A surface that mixes oily side chains, positively charged arginines and loop backbone poses a chemical problem: a binder must cover the nonpolar parts without leaving buried polar groups unpartnered. Here that surface belongs to a bacterial Lin0512 family protein, and the binder is a helical miniprotein of 93 residues. All structures and changes in binding described here are computed, not measured.

Target: MKRFVIEMGMGIDQHGQDPTVAAARAVRNAIAHNALPGIWEVARLNHPDEMIVEVQVAVPYADQVRQDEVLAVLPFGQKSLTLETGGMVVQGRAIESLDDRNDEMLIAVAAVTVWVK

Starting binder: RKKFLQKYKDKLSAKELLRLAFAIRFFMEKFAPGGSANYSEKELKKEAKKFAKMFGLDPELGDAIFEYFENNSEDDLGDLWDELDEILEEKEQ

Predicted starting complex, target first:
Amino acid sequence: MKRFVIEMGMGIDQHGQDPTVAAARAVRNAIAHNALPGIWEVARLNHPDEMIVEVQVAVPYADQVRQDEVLAVLPFGQKSLTLETGGMVVQGRAIESLDDRNDEMLIAVAAVTVWVK
Amino acid sequence: RKKFLQKYKDKLSAKELLRLAFAIRFFMEKFAPGGSANYSEKELKKEAKKFAKMFGLDPELGDAIFEYFENNSEDDLGDLWDELDEILEEKEQ
Repeated sequence: MKRFVIEMGMGIDQHGQDPTVAAARAVRNAIAHNALPGIWEVARLNHPDEMIVEVQVAVPYADQVRQDEVLAVLPFGQKSLTLETGGMVVQGRAIESLDDRNDEMLIAVAAVTVWVK
Repeated sequence: RKKFLQKYKDKLSAKELLRLAFAIRFFMEKFAPGGSANYSEKELKKEAKKFAKMFGLDPELGDAIFEYFENNSEDDLGDLWDELDEILEEKEQ
């Protein structure tokens, strides 16, 4: 297997304080900028499910993350998720009408590595 | 900014919209370089149906993939993805 690309992203859950939402947004942000030049011609991909996709996320309250919801961001590939405690908790203002539980903003970071044959 | 996915947001689930955006991205990566100079319209429509199927979509969504290809370039994919992100966040609420 050869590493084709590593993409990095960041996600924020400003209101609702849900580490799963922050993590999912980080993964989606990482793949939004994922240009795959040469995936068909150079890497000789025939089907997107041939890719091995390793997802690493650092997020506050990582033990509370619903892993299946984070992986659902990727509708293809042989995917895996590694979670660790990290990212940032930033103090903001709680706004009850926006479903805030407290004044925390959760910031997650993600790295998505694509491997091909 | 072009709004391509808006016409599908009430017709497709969040999962289907995500799959469609990926199908478009992979199709554009394969066929946009050299595009119509290398392939007939008939071939591209056939390939678009194939790409919809590869991503677990109704093959008739190949029409959407081909429409995007016909009216956009690879440079437009960032806007497509930003639009997808907006729609998915709306559905999360």

Each variant is made from the baseline, the best design so far, and compared with it.

## Variant 1

Is Phe26Tyr, in the binder's second helix, expected to enhance affinity, reduce it or leave it alone?

Result: Reduce it, by prediction. Phe26 sits among the target's Leu36, Trp40, Pro48, Met51 and Phe76, and its backbone hydrogen-bonds to Trp40. With tyrosine, no reliable bound arrangement emerges. This nonpolar pocket may have neither room nor a partner for the added hydroxyl. The starting design remains the baseline.

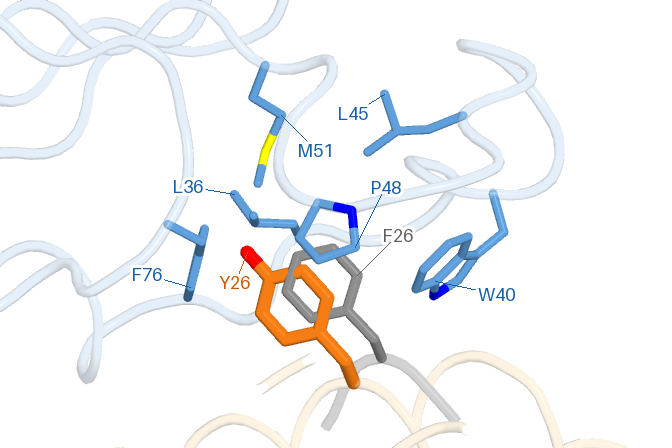
Phe26Tyr beside target Leu36, Trp40 and Phe76, with the old side chain gray, the new one orange and target residues blue. Here and below, any dashes link polar atoms that lie close in one sampled model; the text goes by what most predictions agree on, which may be fewer bonds.

## Variant 2

What would you expect Phe22Trp and Arg25Leu, both in the second helix, to do to binding?

Result: Probably strengthen it. Trp22 keeps phenylalanine's contacts with target Ile31, Pro75 and Phe76, adds Leu74, and hydrogen-bonds to the backbone of Val73. Its indole offers both a broader face and an NH donor. Leu25 gives up arginine's hydrogen bonds to the target backbone at Ala32 and Asn34 and rests against Ala35. The credit cannot be divided, and both changes enter the baseline.

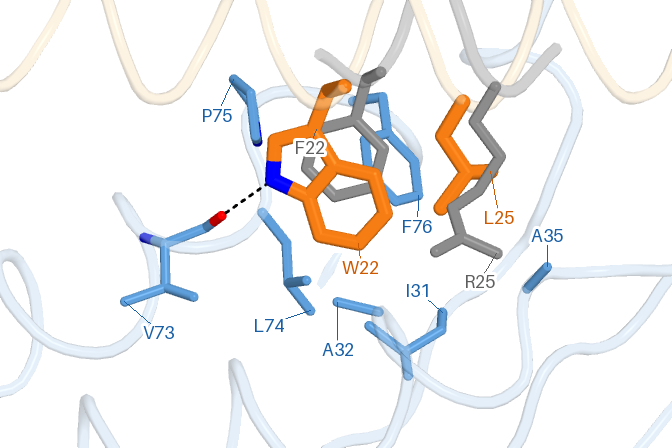
Phe22Trp and Arg25Leu with target Ile31, Ala35 and Val73 through Phe76.

## Variant 3

What is the net effect of combining Phe26Trp with Glu89Ile in the fifth helix?

Result: A predicted loss in binding. Trp26 retains the pocket contacts and also reaches target Ile39 and Leu45, but binder Glu29 loses its hydrogen bond to the backbone of target Leu36. Uncharged Ile89 cannot keep glutamate's salt bridge to target Arg25 and only grazes it. Crowding in the pocket, the missing charge or both could be responsible. Neither change is kept.

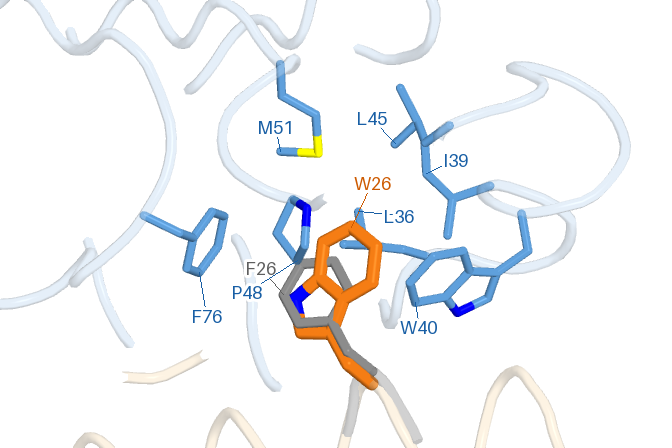
Phe26Trp among target Leu36, Ile39, Trp40, Leu45 and Phe76.

## Variant 4

How would you classify Phe26Trp paired with Glu92Asp, near the binder's C-terminus?

Result: Strongly affinity-reducing in the model. Trp26 makes the same contacts as before. Asp92 preserves the negative charge but is one carbon shorter; it loses the salt bridge to target Arg25 and merely brushes Val21. Both variants containing Trp26 lose an arginine pairing, so the ring's own cost is uncertain. The baseline stands.

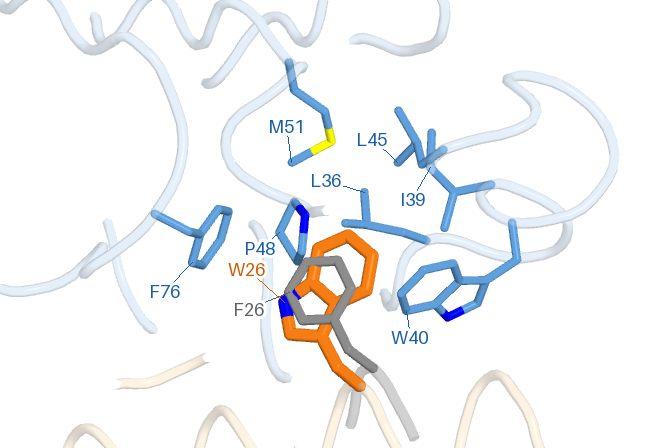
Phe26Trp with target Trp40, Pro48, Met51 and Phe76.

## Variant 5

What should Arg19Phe and Glu29Val, both in the second helix, do to binding strength?

Result: Probably weaken it greatly. In the baseline, Arg19 lies against target Pro75, while Glu29 touches target Leu36 and hydrogen-bonds to its backbone. Valine's side chain cannot make that bond, and both changes remove a charge. The variant has no dependable placement on the target, so contacts cannot identify the cause. It is set aside.

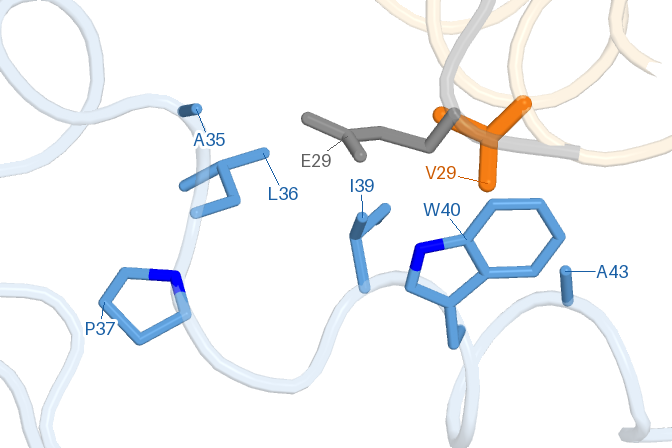
Glu29Val near target Ala35, Leu36, Pro37 and Trp40.

## Variant 6

On balance, what follows from Leu18Glu, also in the second helix, together with Glu29Arg?

Result: A net loss in predicted binding. Glu18 trades leucine's packing on target Val73 for a salt bridge to Arg28. Arg29 hydrogen-bonds to the target backbone at Asn34 and Ala35 instead of Leu36, and touches Leu36 and Pro37. Meanwhile, binder Glu89 loses its bridge to target Arg25. New polar contacts must repay the cost of shedding water, and these may not cover what is surrendered. The baseline is unchanged.

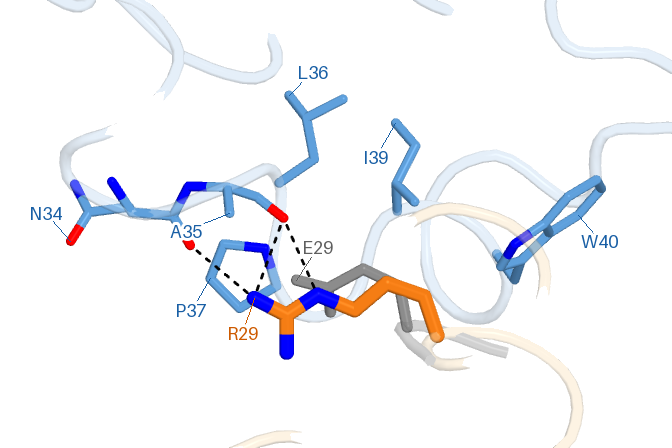
Glu29Arg beside target Asn34, Ala35, Leu36 and Pro37.

## Variant 7

Is Leu84Asn, in the fifth helix, favorable, unfavorable or neutral for affinity?

Result: Unfavorable, as modelled. Leu84 has only a glancing contact with target Arg28, and Asn84 has no consistent contact at all. That small difference hardly explains the outcome. Asparagine is more polar and a poorer helix former, so it may unsettle the binder itself. Leu84 stays.

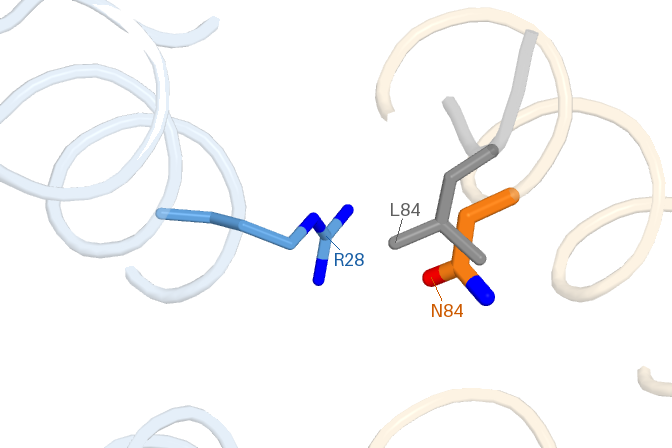
Leu84Asn near target Arg28.

## Variant 8

What do you anticipate from Trp22Val combined with Gly78Ser in the fifth helix?

Result: Binding is expected to weaken. Val22 still touches target Pro75 and Phe76 but loses Ile31, Leu74 and the hydrogen bond to Val73. Position 78 makes no lasting target contact with either residue. Binder Glu29 shifts its backbone partner from target Leu36 to Gly38, and binder Glu89 loses its salt bridge. The underfilled space at position 22 is the likeliest explanation, though it is not isolated. Both changes are dropped.

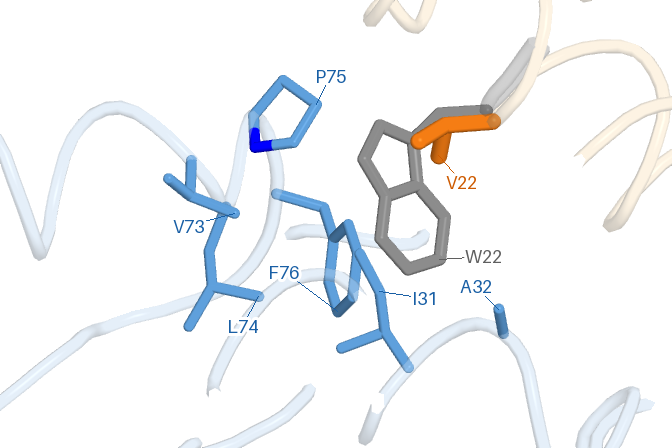
Trp22Val with target Ile31 and Val73 through Phe76.

## Variant 9

What is the overall effect of Trp81Phe and Glu89Asp, both in the fifth helix?

Result: A net gain in computed binding. Phe81 keeps tryptophan's contact with target Ala32 but not Arg28. Asp89 holds the salt bridge to target Arg25 with less packing, while binder Glu92 loses its bridge. Binder Met54 gains target His47 and Pro48, but it does so in unsuccessful variants too. Smaller side chains may let the helix settle better, though the contacts give no clear explanation. Both changes are carried forward.

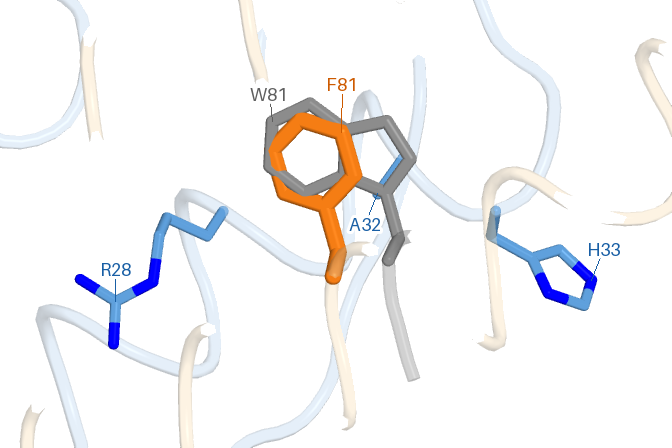
Trp81Phe beside target Arg28, Ala32 and His33.

## Variant 10

Would you class Phe81Tyr with Asp85Glu, a helical turn apart, as enhancing, reducing or neutral?

Result: Affinity-reducing, by prediction. Tyr81 touches target Ala32 just as phenylalanine does, with no target hydrogen bond to reward its hydroxyl. Glu85 keeps aspartate's bridge to target Arg28 and adds one to Arg25. An unpartnered hydroxyl or a more flexible acid could offset that addition, but the contacts do not settle the matter. The baseline holds.

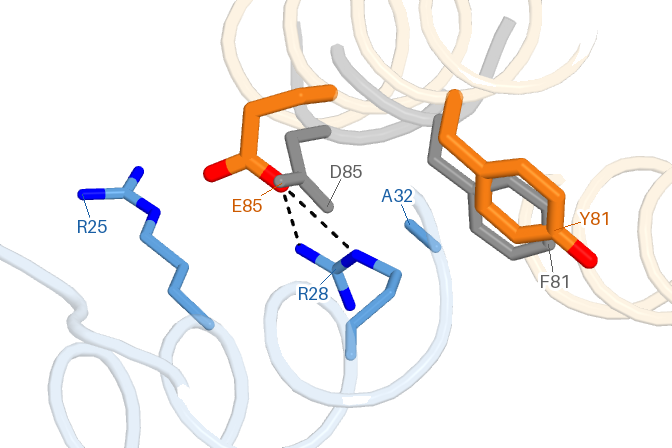
Asp85Glu and Phe81Tyr with target Arg25, Arg28 and Ala32.

## Variant 11

How should binding respond to Phe26Tyr together with Leu77Ile in the fifth helix?

Result: It probably weakens sharply. Leu77 only skims target Ala32 and Ala35, whereas Phe26 occupies the nonpolar pocket. After the changes, the binder cannot be placed with confidence. Tyr26 has that effect alone in variant 1, making it the leading suspect, although isoleucine's branching near the backbone may also strain the helix. Neither change is adopted.

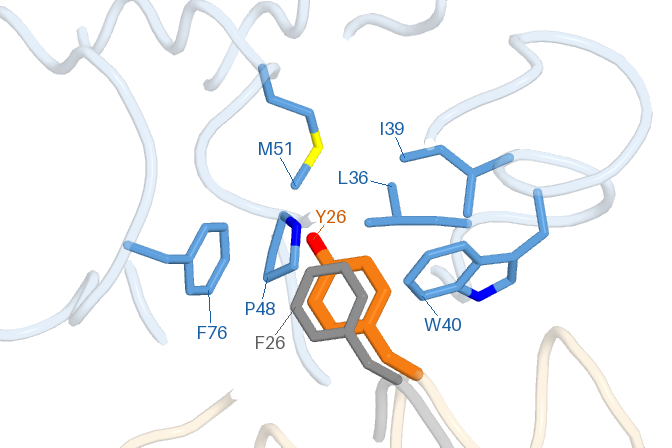
Phe26Tyr among target Leu36, Trp40, Pro48, Met51 and Phe76.

## Variant 12

What net effect do the neighboring changes Leu18Ile and Arg19Lys have?

Result: A loss in modelled binding. Ile18 keeps leucine's contact with target Val73 and adds Pro75, and Lys19 lies on Pro75 as arginine does. Nothing in these contacts accounts for the decline. Both replacements are somewhat poorer helix formers, which could contribute. Leu18 and Arg19 remain.

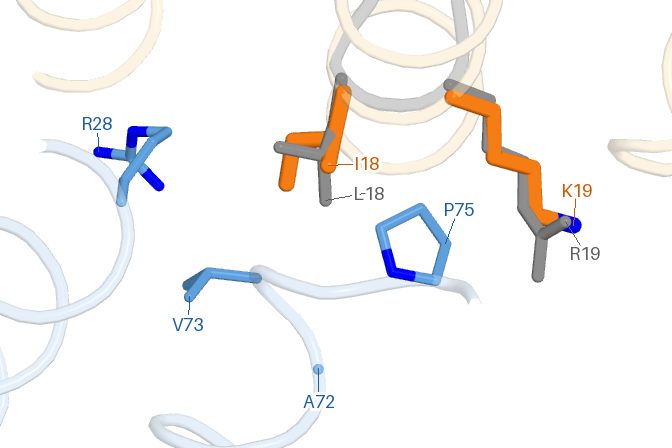
Leu18Ile and Arg19Lys near target Val73 and Pro75.

## Variant 13

Does Leu25Phe, in the second helix, raise affinity, lower it or make no difference?

Result: It is predicted to raise it. Leu25 touches only target Ala35, whereas Phe25 spans Ile31, Ala32, Ala35 and Leu36. Binder Trp22 also gains target Ala32, and binder Phe81 gains target Arg28. The small alanines plausibly leave a shallow nonpolar hollow that a flat ring covers well. This single change earns the credit and joins the baseline.

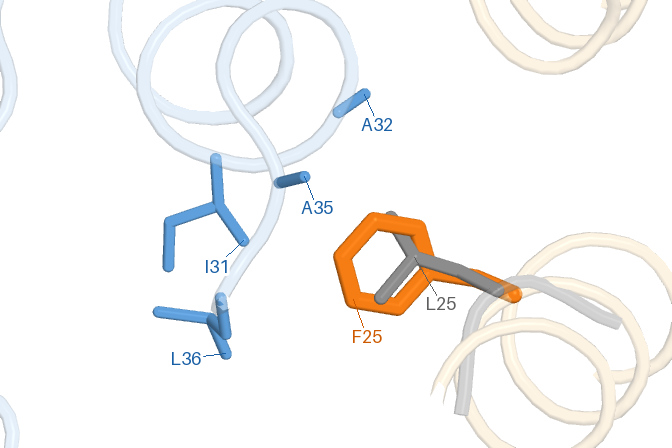
Leu25Phe against target Ile31, Ala32, Ala35 and Leu36.

## Variant 14

What would you forecast for Phe25Met combined with Glu29Arg?

Result: Probably much weaker binding. Flexible Met25 keeps target Ala35 and Leu36 but loses Ile31 and Ala32. Arg29 again replaces glutamate's hydrogen bond to target Leu36 with bonds to the backbone of Asn34 and Ala35. Binder Phe81 loses target Arg28, and binder Asp82 loses a hydrogen bond to target His33. The outcome fits a preference for a ring at position 25, although arginine may share the blame. Neither change is retained.

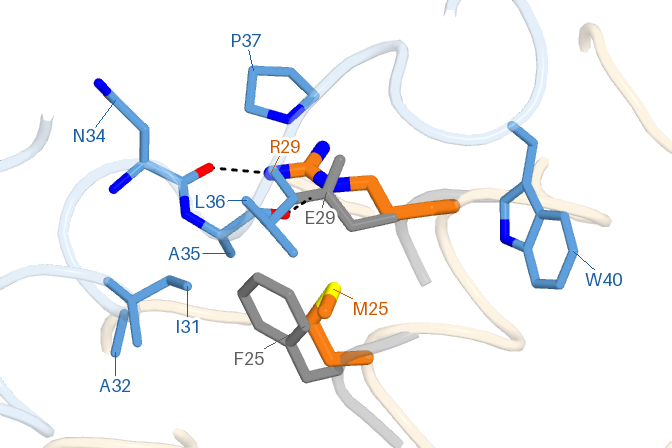
Glu29Arg and Phe25Met with target Ile31, Ala32 and Asn34 through Pro37.

## Variant 15

Where does the balance fall for Phe55Leu, in the third helix, with Ile65Val in the fourth?

Result: On a net gain in predicted binding. Leu55 keeps phenylalanine's contact with target Phe76 and gives up Pro48. Neither residue at position 65 steadily touches the target. The contacts therefore do not explain the gain, which might come from easier packing within the binder. Both changes pass into the baseline.

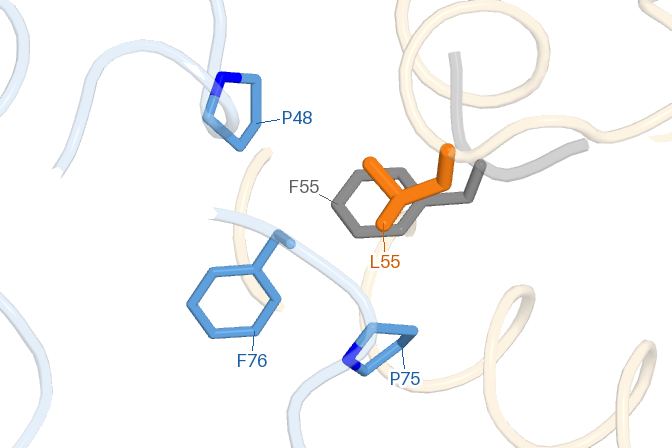
Phe55Leu near target Pro48, Pro75 and Phe76.

## Variant 16

Which category fits Leu18Gln with Phe81Ala: affinity-enhancing, affinity-reducing or neutral?

Result: Strongly affinity-reducing, as computed. Polar Gln18 keeps target Val73 but loses Pro75, which leucine touches in this baseline. Ala81 contacts target Ala32 and His33 but no longer Arg28. Binder Trp22 also loses target Arg28, Leu74 and its hydrogen bond to Val73, suggesting that one or both of the replaced residues help seat it. The baseline stays.

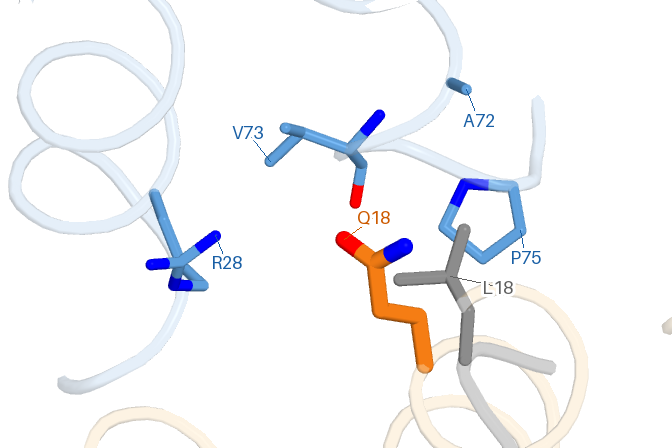
Leu18Gln near target Arg28, Val73 and Pro75.

## What the predictions favor

The best design is variant 15, which has a confidently modelled interface and is predicted to bind far better than the start. It carries Phe22Trp, Arg25Phe, Phe55Leu, Ile65Val, Trp81Phe and Glu89Asp.

Final binder: RKKFLQKYKDKLSAKELLRLAWAIFFFMEKFAPGGSANYSEKELKKEAKKFAKMLGLDPELGDAVFEYFENNSEDDLGDLFDELDEILDEKEQ

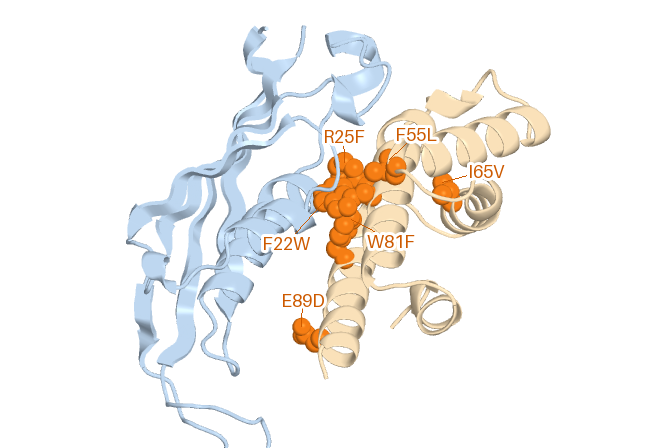
The final complex, with the target pale blue, the binder pale orange and side chains that differ from the start as orange spheres.

The predictions favor three aromatic residues on the binder's second helix. Trp22 covers the target's Ile31 and its Leu74 to Phe76 loop while hydrogen-bonding to Val73. Phe25 lies over the target's Ala32, Ala35 and Leu36. Phe26 fills the pocket lined by the target's Trp40, Met51 and Phe76. Around them, the binder does best with Leu18 and Arg19 by target Pro75, Glu29 by target Leu36, and Leu55 on target Phe76.

On the fifth helix, the favored arrangement is Phe81 against target Ala32, leucine at position 84, and short acids at 85 and 89 facing the target's Arg25 and Arg28. Many of these preferences rest on paired changes and are correspondingly tentative.

The predictions argue against tyrosine at binder position 26 and asparagine at 84 and, less directly, against tryptophan at 26, smaller side chains at 22 or 25, polar residues at 18, and replacing Glu29. They favor well-fitted nonpolar surfaces flanked by complementary charge, and an added contact or salt bridge is no guarantee of stronger predicted binding.